# Tuning a nanobody against a PilZ domain-containing protein

The starting design is a 125-residue nanobody set against a PilZ domain-containing protein from the Rhizobium/Agrobacterium group. All the structures and outcomes described here are computed predictions, and none comes from an experiment.

Target sequence: MRTLKAARIILKSGFSTFNCIVKNISASGAKLTGDNFLELPDEFDLLLDGGKKVHCVVRWRKISEIGVEFA

Starting nanobody: QVQLQESGGGLVQAGGSLRLSCAASGRTSSILEMGWFRQAPGKEREFVAAIELRRGRTKYVDSVKGRFTISRDNSKNTVYLEMNSLKPEDTAVYYCGAADLISPRDTSPEVYDYWGQGTQVTVSS

Structure prediction before any mutation:
């Protein structure tokens, strides 16, 4: 489902957060757009609109898109 | 499009070494990952090693860890596979692949968009 909602990527290192847009989301994963995706670790947390936090594992990444699985 | 040209294959005795090269040309600015695959007679193409061109992160199939090293020279749009301690079971046609994405856990050839013609590596016992 296409959503175009803002979200935040949260790294385990603490204060590092990055804004992104959720383009598609399902029960099992999401496609995100944003900047600097080539530098992200292969796992991170995603803070969704409404406060829900979900753990993500990178399935694939491009320059400005990333496909994740929810763990 | 993107063209890939492998070189450096040949015949070598077991325990020997070879260095493969793969030069990319054409519209290379979108390529984010390059890798090496091999295909022995009667088998499917299998993953050997890959490297992220921007970050330099590498991955290897377990059977070549400690023996093979993948590296890149971005100024030449070229990746290398340094193969040491070669075994007869390494005998195969080695193919270079390139992809416009990075897939950390998926080593399937299906994630690669471009392929070279292959270079033969033969390891005699």
């Amino acid at each position: 489902m296409r959503t175009l909602k803002a979200a935040r990527i949260i790294l385990k290192s603490g204060f590092s957060t990055f804004n992104c847009i959720v383009k598609n989301i399902s029960a099992s994963g999401a496609k995100l757009t944003g900047d600097n995706f080539l530098e992200l670790p292969d796992e991170f947390d995603l803070l969704l609109d409404g406060g829900k936090k979900v753990h993500c594992v990178v399935r694939w990444r491009k320059i400005s898109e990333i496909g994740v699985e929810f763990a | 499009q993107v063209q890939l040209q492998e070189s450096g294959g040949g015949l070598v005795q077991a325990g020997g070494s070879l260095r493969l090269s793969c030069a990319a040309s054409g519209r290379t600015s979108s390529i984010l990952e390059m890798g090496w695959f091999r295909q022995a007679p009667g088998k499917e193409r299998e993953f050997v090693a890959a490297i992220e061109l921007r970050r330099g992160r590498t991955k290897y199939v377990d059977s070549v860890k400690g023996r093979f090293t993948i590296s890149r020279d971005n100024s030449k749009n070229t990746v290398y596979l340094e193969m040491n301690s070669l075994k007869p079971e390494d005998t195969a046609v080695y193919y270079c692949g390139a992809a416009d994405l990075i897939s950390p856990r998926d080593t399937s050839p299906e994630v690669y968009d471009y392929w070279g013609q292959g270079t033969q590596v033969t390891v005699s016992s």

Residues are numbered sequentially along each chain, not by an antibody scheme.

The nanobody lays its CDR3 loop along the target strand running from V57 to R61. Binder L101 rests on target W60 and K62, I102 pairs its backbone with that of R61, and S103 hydrogen-bonds to the backbone of R59. Further along, binder P104 sits against target D42 and V58, while R105 touches V57 and forms a salt bridge with E43.

From CDR1, L32 nestles against target loop residues L38, K62 and I63. In CDR2, R54 leans on target L38, R55 hydrogen-bonds to the backbone of E39 and L40, and R57 pairs with D42. Both R55 and R57 lie near the target's R61, which shares their positive charge.

Each mutant makes one substitution in the current lead, the best design so far, and is compared with it.

Mutant 1. With P104I, predicted binding is weaker. Isoleucine keeps the contacts with target D42 and V58 and adds packing and a backbone hydrogen bond with R59. However, binder S103 and R55 lose their bonds to target R59 and L40 respectively, and binder R105 comes close to the positive R59. These changes seem to outweigh the new bond.

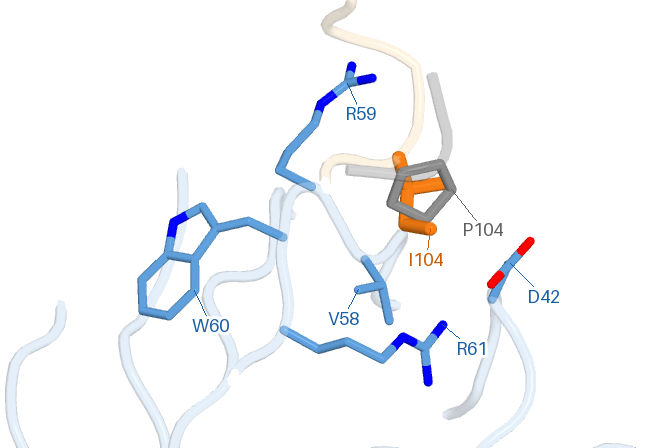
P104I, with the old side chain in gray, the new one in orange, and target D42, V58, R59, W60 and R61 in blue. The close-ups each come from a single predicted structure, whose polar contacts are dashed; only those that persist from model to model count as bonds in the text.

Mutant 2. L32P is predicted to destabilize the complex severely. Leucine touches target L38, K62 and I63, but with proline there is no reliable placement from which to read contacts. Proline restricts the backbone and lacks an amide hydrogen, so it may distort CDR1.

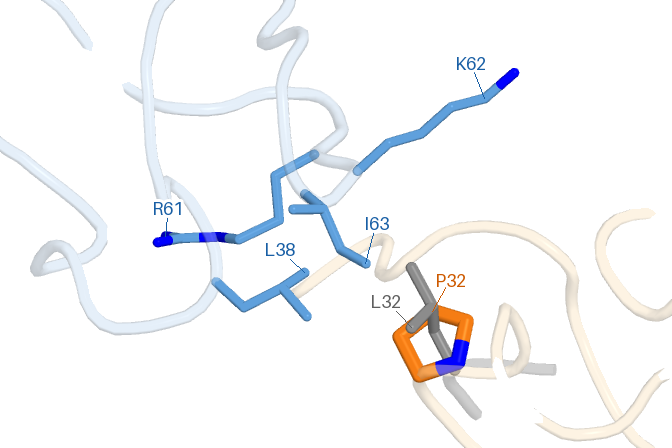
L32P beside target L38, K62 and I63.

Mutant 3. S103H improves predicted binding and becomes the current lead. Serine's hydrogen bond to the target R59 backbone gives way to histidine packing against W60, and binder L32 loses touch with target I63. A ring offers tryptophan more surface than serine can, which plausibly pays for those losses.

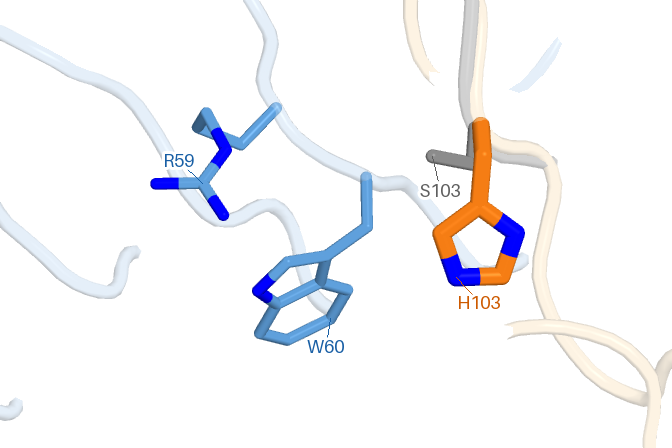
S103H with target R59 and W60.

Mutant 4. L32W is predicted to be very damaging. In the lead, leucine fits against target L38 and K62, whereas the tryptophan version cannot be positioned with confidence. The double ring may simply be too large for the space.

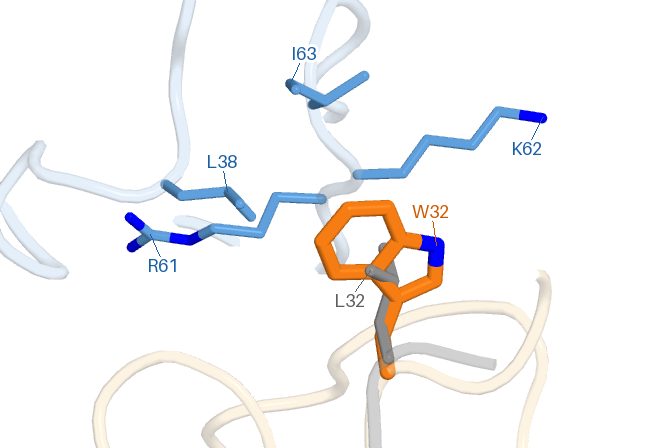
L32W near target L38, K62 and I63.

Mutant 5. Predicted binding is much weaker with I102Y. Isoleucine lies against target R61 while their backbones hydrogen-bond, and no trustworthy arrangement emerges for tyrosine. Isoleucine branches close to the backbone and favors an extended chain, so it may suit this pairing better than a long aromatic side chain.

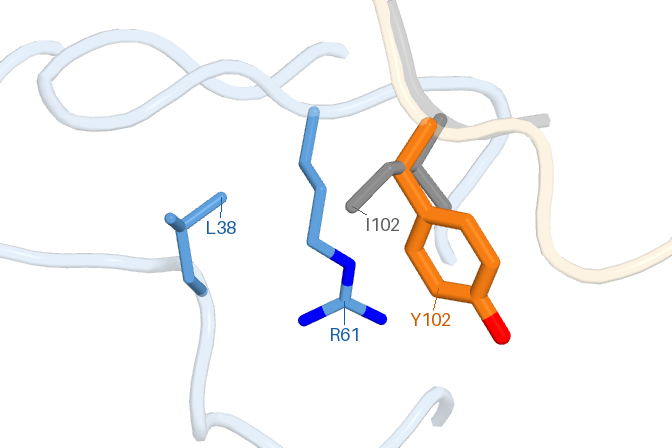
I102Y laid onto the earlier design's pose, with target L38 and R61.

Mutant 6. L32N leaves predicted binding essentially unchanged, and the lead keeps leucine. Asparagine only grazes target L38 and K62, where leucine packs against them. Close hydrophobic contact thus appears dispensable here, at least when the replacement is neutral and similar in size.

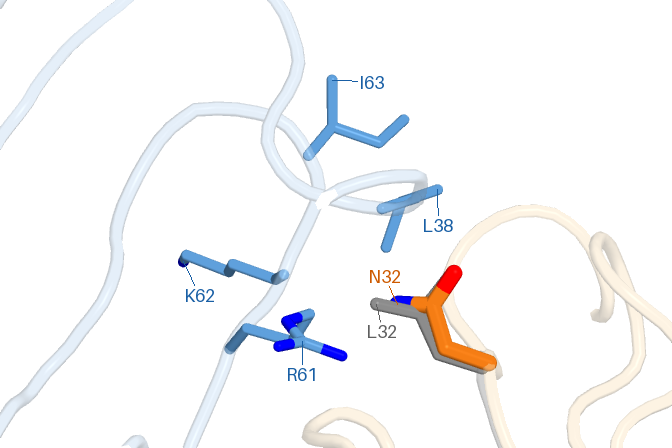
L32N alongside target L38, K62 and I63.

Mutant 7. P104M is predicted to be very harmful. Proline sits on target D42 and V58, but the methionine complex is too uncertain to interpret. One possibility is that proline's ring holds CDR3 in a shape that a flexible residue cannot maintain.

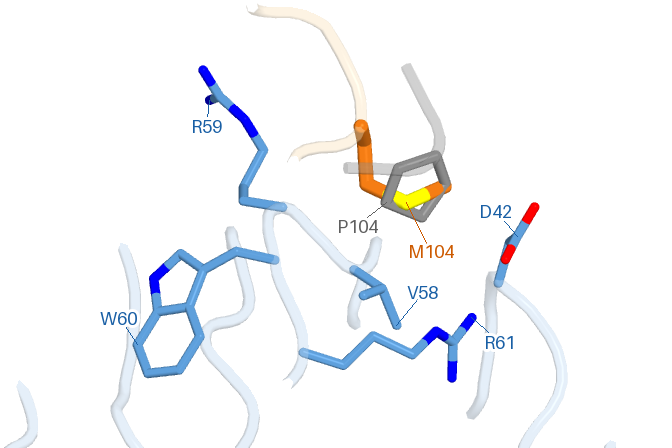
P104M with target D42, V58 and R59.

Mutant 8. H103F reduces predicted binding, so histidine stays. Both rings rest on target W60, and the contacts do not explain the difference. Histidine's smaller size or polar nitrogens may matter.

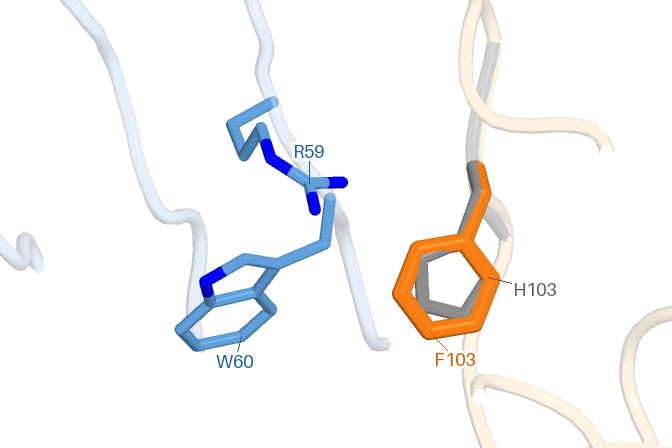
H103F next to target R59 and W60.

Mutant 9. P104E is predicted to destabilize the complex greatly. No dependable binding geometry replaces proline's fit against target D42 and V58. Besides freeing the backbone, glutamate would bring a negative charge toward D42, a possible further penalty.

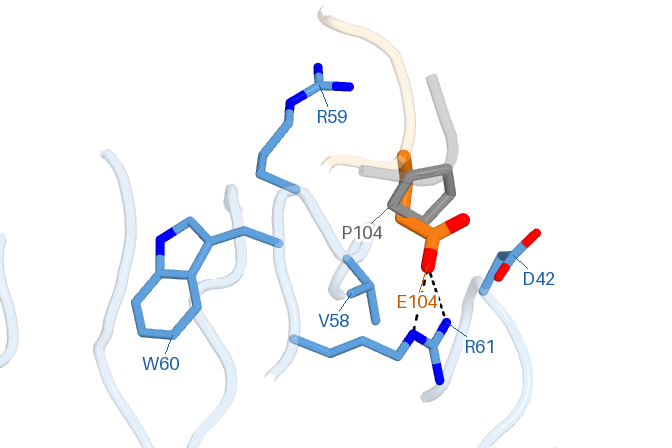
P104E near target D42, V58 and R59.

Mutant 10. With L101V, predicted binding is stronger, and valine joins H103 in the current lead. It contacts target W60 and K62 just as leucine does, so the partners alone do not account for the gain. A shorter side chain with fewer conformations may settle there more easily.

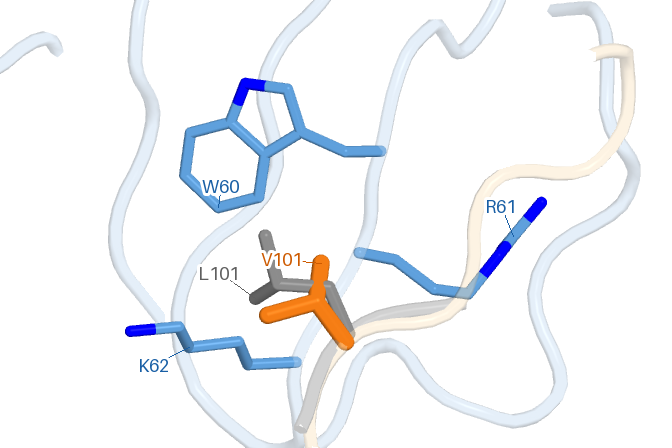
L101V with target W60, R61 and K62.

Mutant 11. V101I is predicted to be harmful, and valine is retained. The target partners are again W60 and K62. Isoleucine branches like valine but has leucine's size, and both larger residues trail valine, which suggests that compactness is what counts.

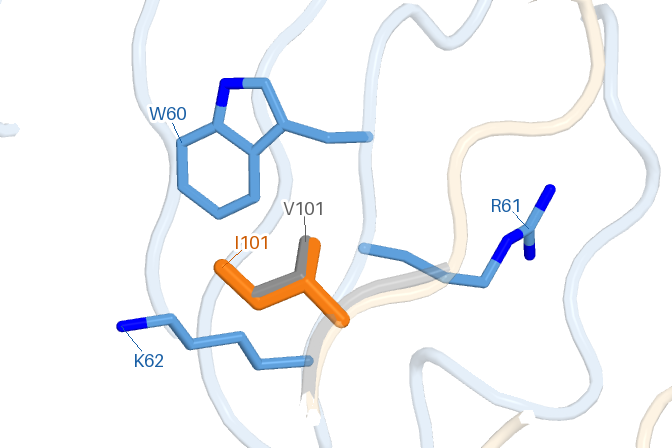
V101I beside target W60, R61 and K62.

Mutant 12. L32F sharply reduces predicted binding. Phenylalanine touches target I63 instead of L38 and K62, and a salt bridge that binder R55 makes with target D42 in the lead disappears. As with tryptophan, bulk is a likely cause, and here the disturbance seems to reach CDR2.

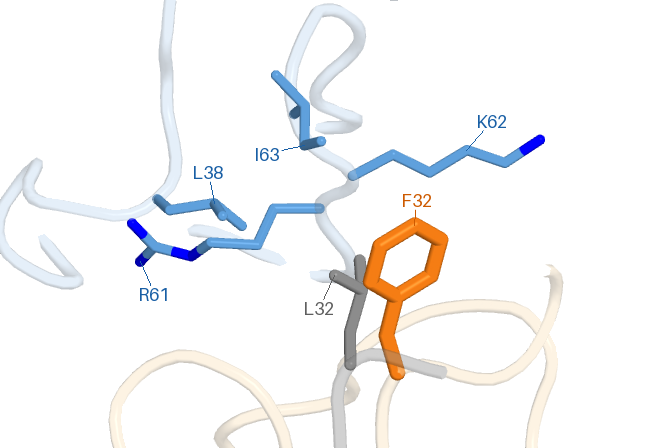
L32F with target L38, K62 and I63.

Mutant 13. Predicted binding is far weaker with P104L. Leucine keeps target D42 and V58 and gains a backbone hydrogen bond to R59, while binder L32 and R105 pick up packing on target I63 and R59 respectively. Yet binder R55 loses its salt bridge to D42. As with isoleucine, replacing proline frees an amide to bond with the strand, apparently at the expense of the fit elsewhere.

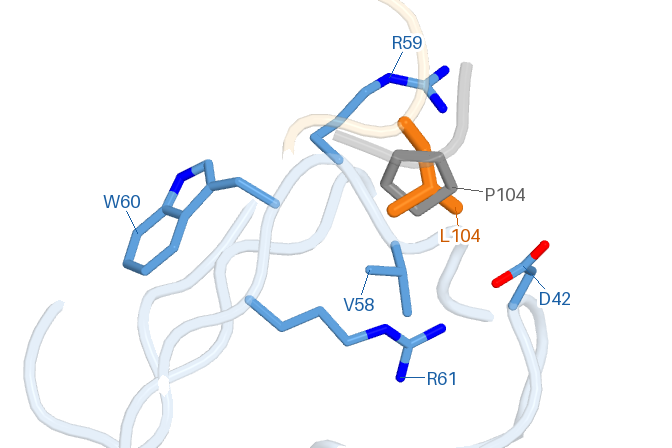
P104L alongside target D42, V58 and R59.

Mutant 14. L32D is predicted to be highly damaging. Aspartate loses target L38 and only brushes K62, while binder R55 gives up its hydrogen bonds to target E39 and L40 and its salt bridge to D42. Since the similarly shaped asparagine is tolerated, the negative charge is the probable culprit.

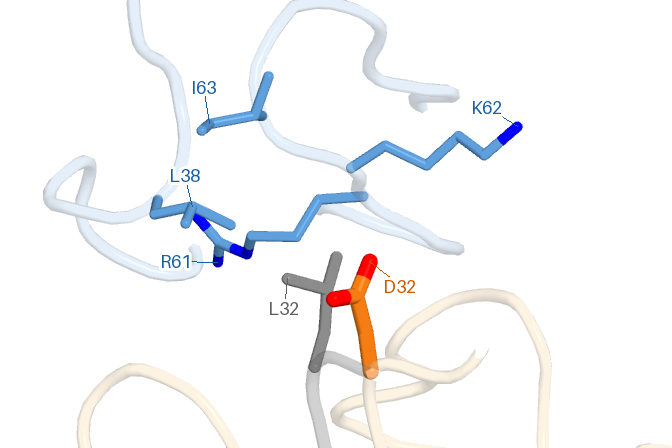
L32D next to target L38, K62 and I63.

Mutant 15. R57K is predicted to be tolerated with no real gain, so arginine stays. Lysine preserves the salt bridge to target D42 and avoids the close approach to R61. Meanwhile binder E52 comes near the likewise negative D42, and binder R55 trades its hydrogen bond to target E39 for contact with L38. These effects may roughly cancel.

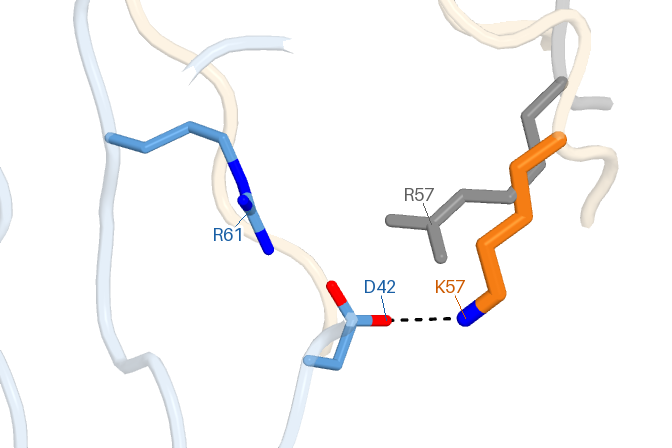
R57K with target D42 and R61.

Mutant 16. I102D greatly weakens predicted binding. Aspartate keeps the backbone bond and packing with target R61 and even adds a salt bridge to it, and binder R57 is no longer close to that positive charge. But binder E52 approaches target D42, and binder R55 loses its bond to E39. The new charge pair seems a poor substitute for isoleucine's branched, nonpolar shape, perhaps because stripping water from aspartate is costly.

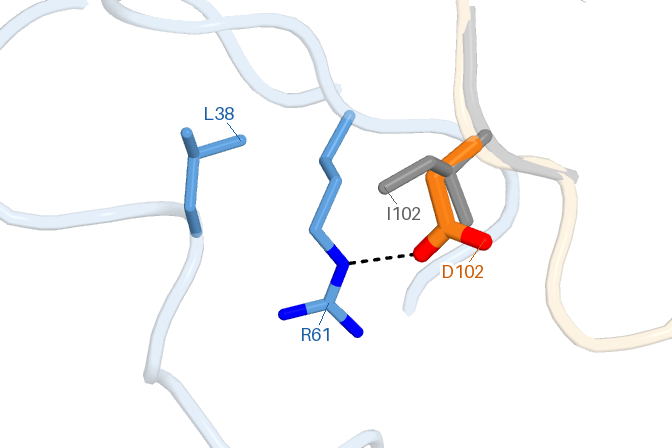
I102D beside target L38 and R61.

Mutant 17. R54A is predicted to stabilize the complex and is carried into the lead. Alanine still touches target L38, as arginine does. The arginine makes no salt bridge with the target, so trimming it may shed flexibility and an unneeded charge while preserving the useful contact.

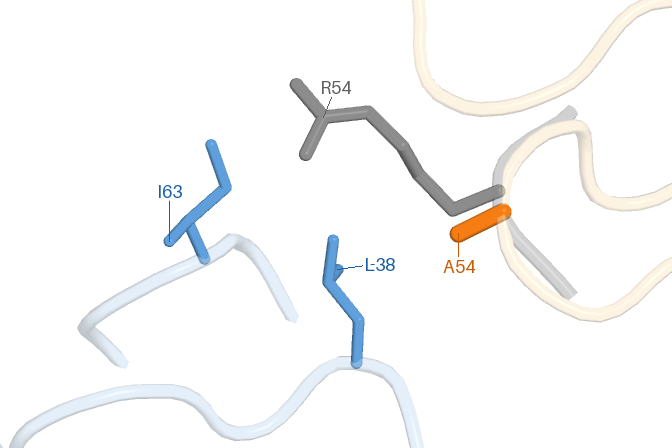
R54A near target L38 and I63.

The best design overall combines S103H, L101V and R54A. Its predicted binding is much stronger than that of the starting nanobody, and its interface is modelled with confidence.

Final nanobody: QVQLQESGGGLVQAGGSLRLSCAASGRTSSILEMGWFRQAPGKEREFVAAIELARGRTKYVDSVKGRFTISRDNSKNTVYLEMNSLKPEDTAVYYCGAADVIHPRDTSPEVYDYWGQGTQVTVSS

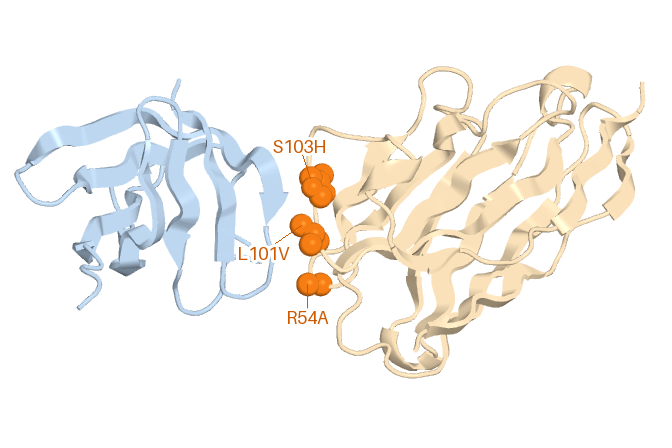
The final complex, with the target in pale blue, the binder in pale orange, and the side chains from R54A, L101V and S103H as orange spheres.

The predictions favor a binder whose CDR3 follows the target's V57 to R61 strand with closely fitted side chains. That means a compact valine at 101 against target W60 and K62, isoleucine at 102 pairing with R61, histidine at 103 on W60, and proline at 104 against D42 and V58. Binder R105, never varied, ends up touching target V57 and pairing with E69.

At the target's loops, they favor a neutral, medium-sized residue at binder position 32, either leucine or asparagine, and a small alanine at 54 against target L38. Arginine or lysine at 57 can supply the positive partner for target D42. Binder R55 also looks important, since several weaker mutants loosen its hold on target E39, L40 or D42, though no substitution tests it directly.

The predictions argue against aromatic bulk, proline or negative charge at 32, tyrosine or aspartate at 102, and every tested replacement of P104. They also counsel against chasing a single new hydrogen bond or salt bridge without checking what the rest of the interface gives up.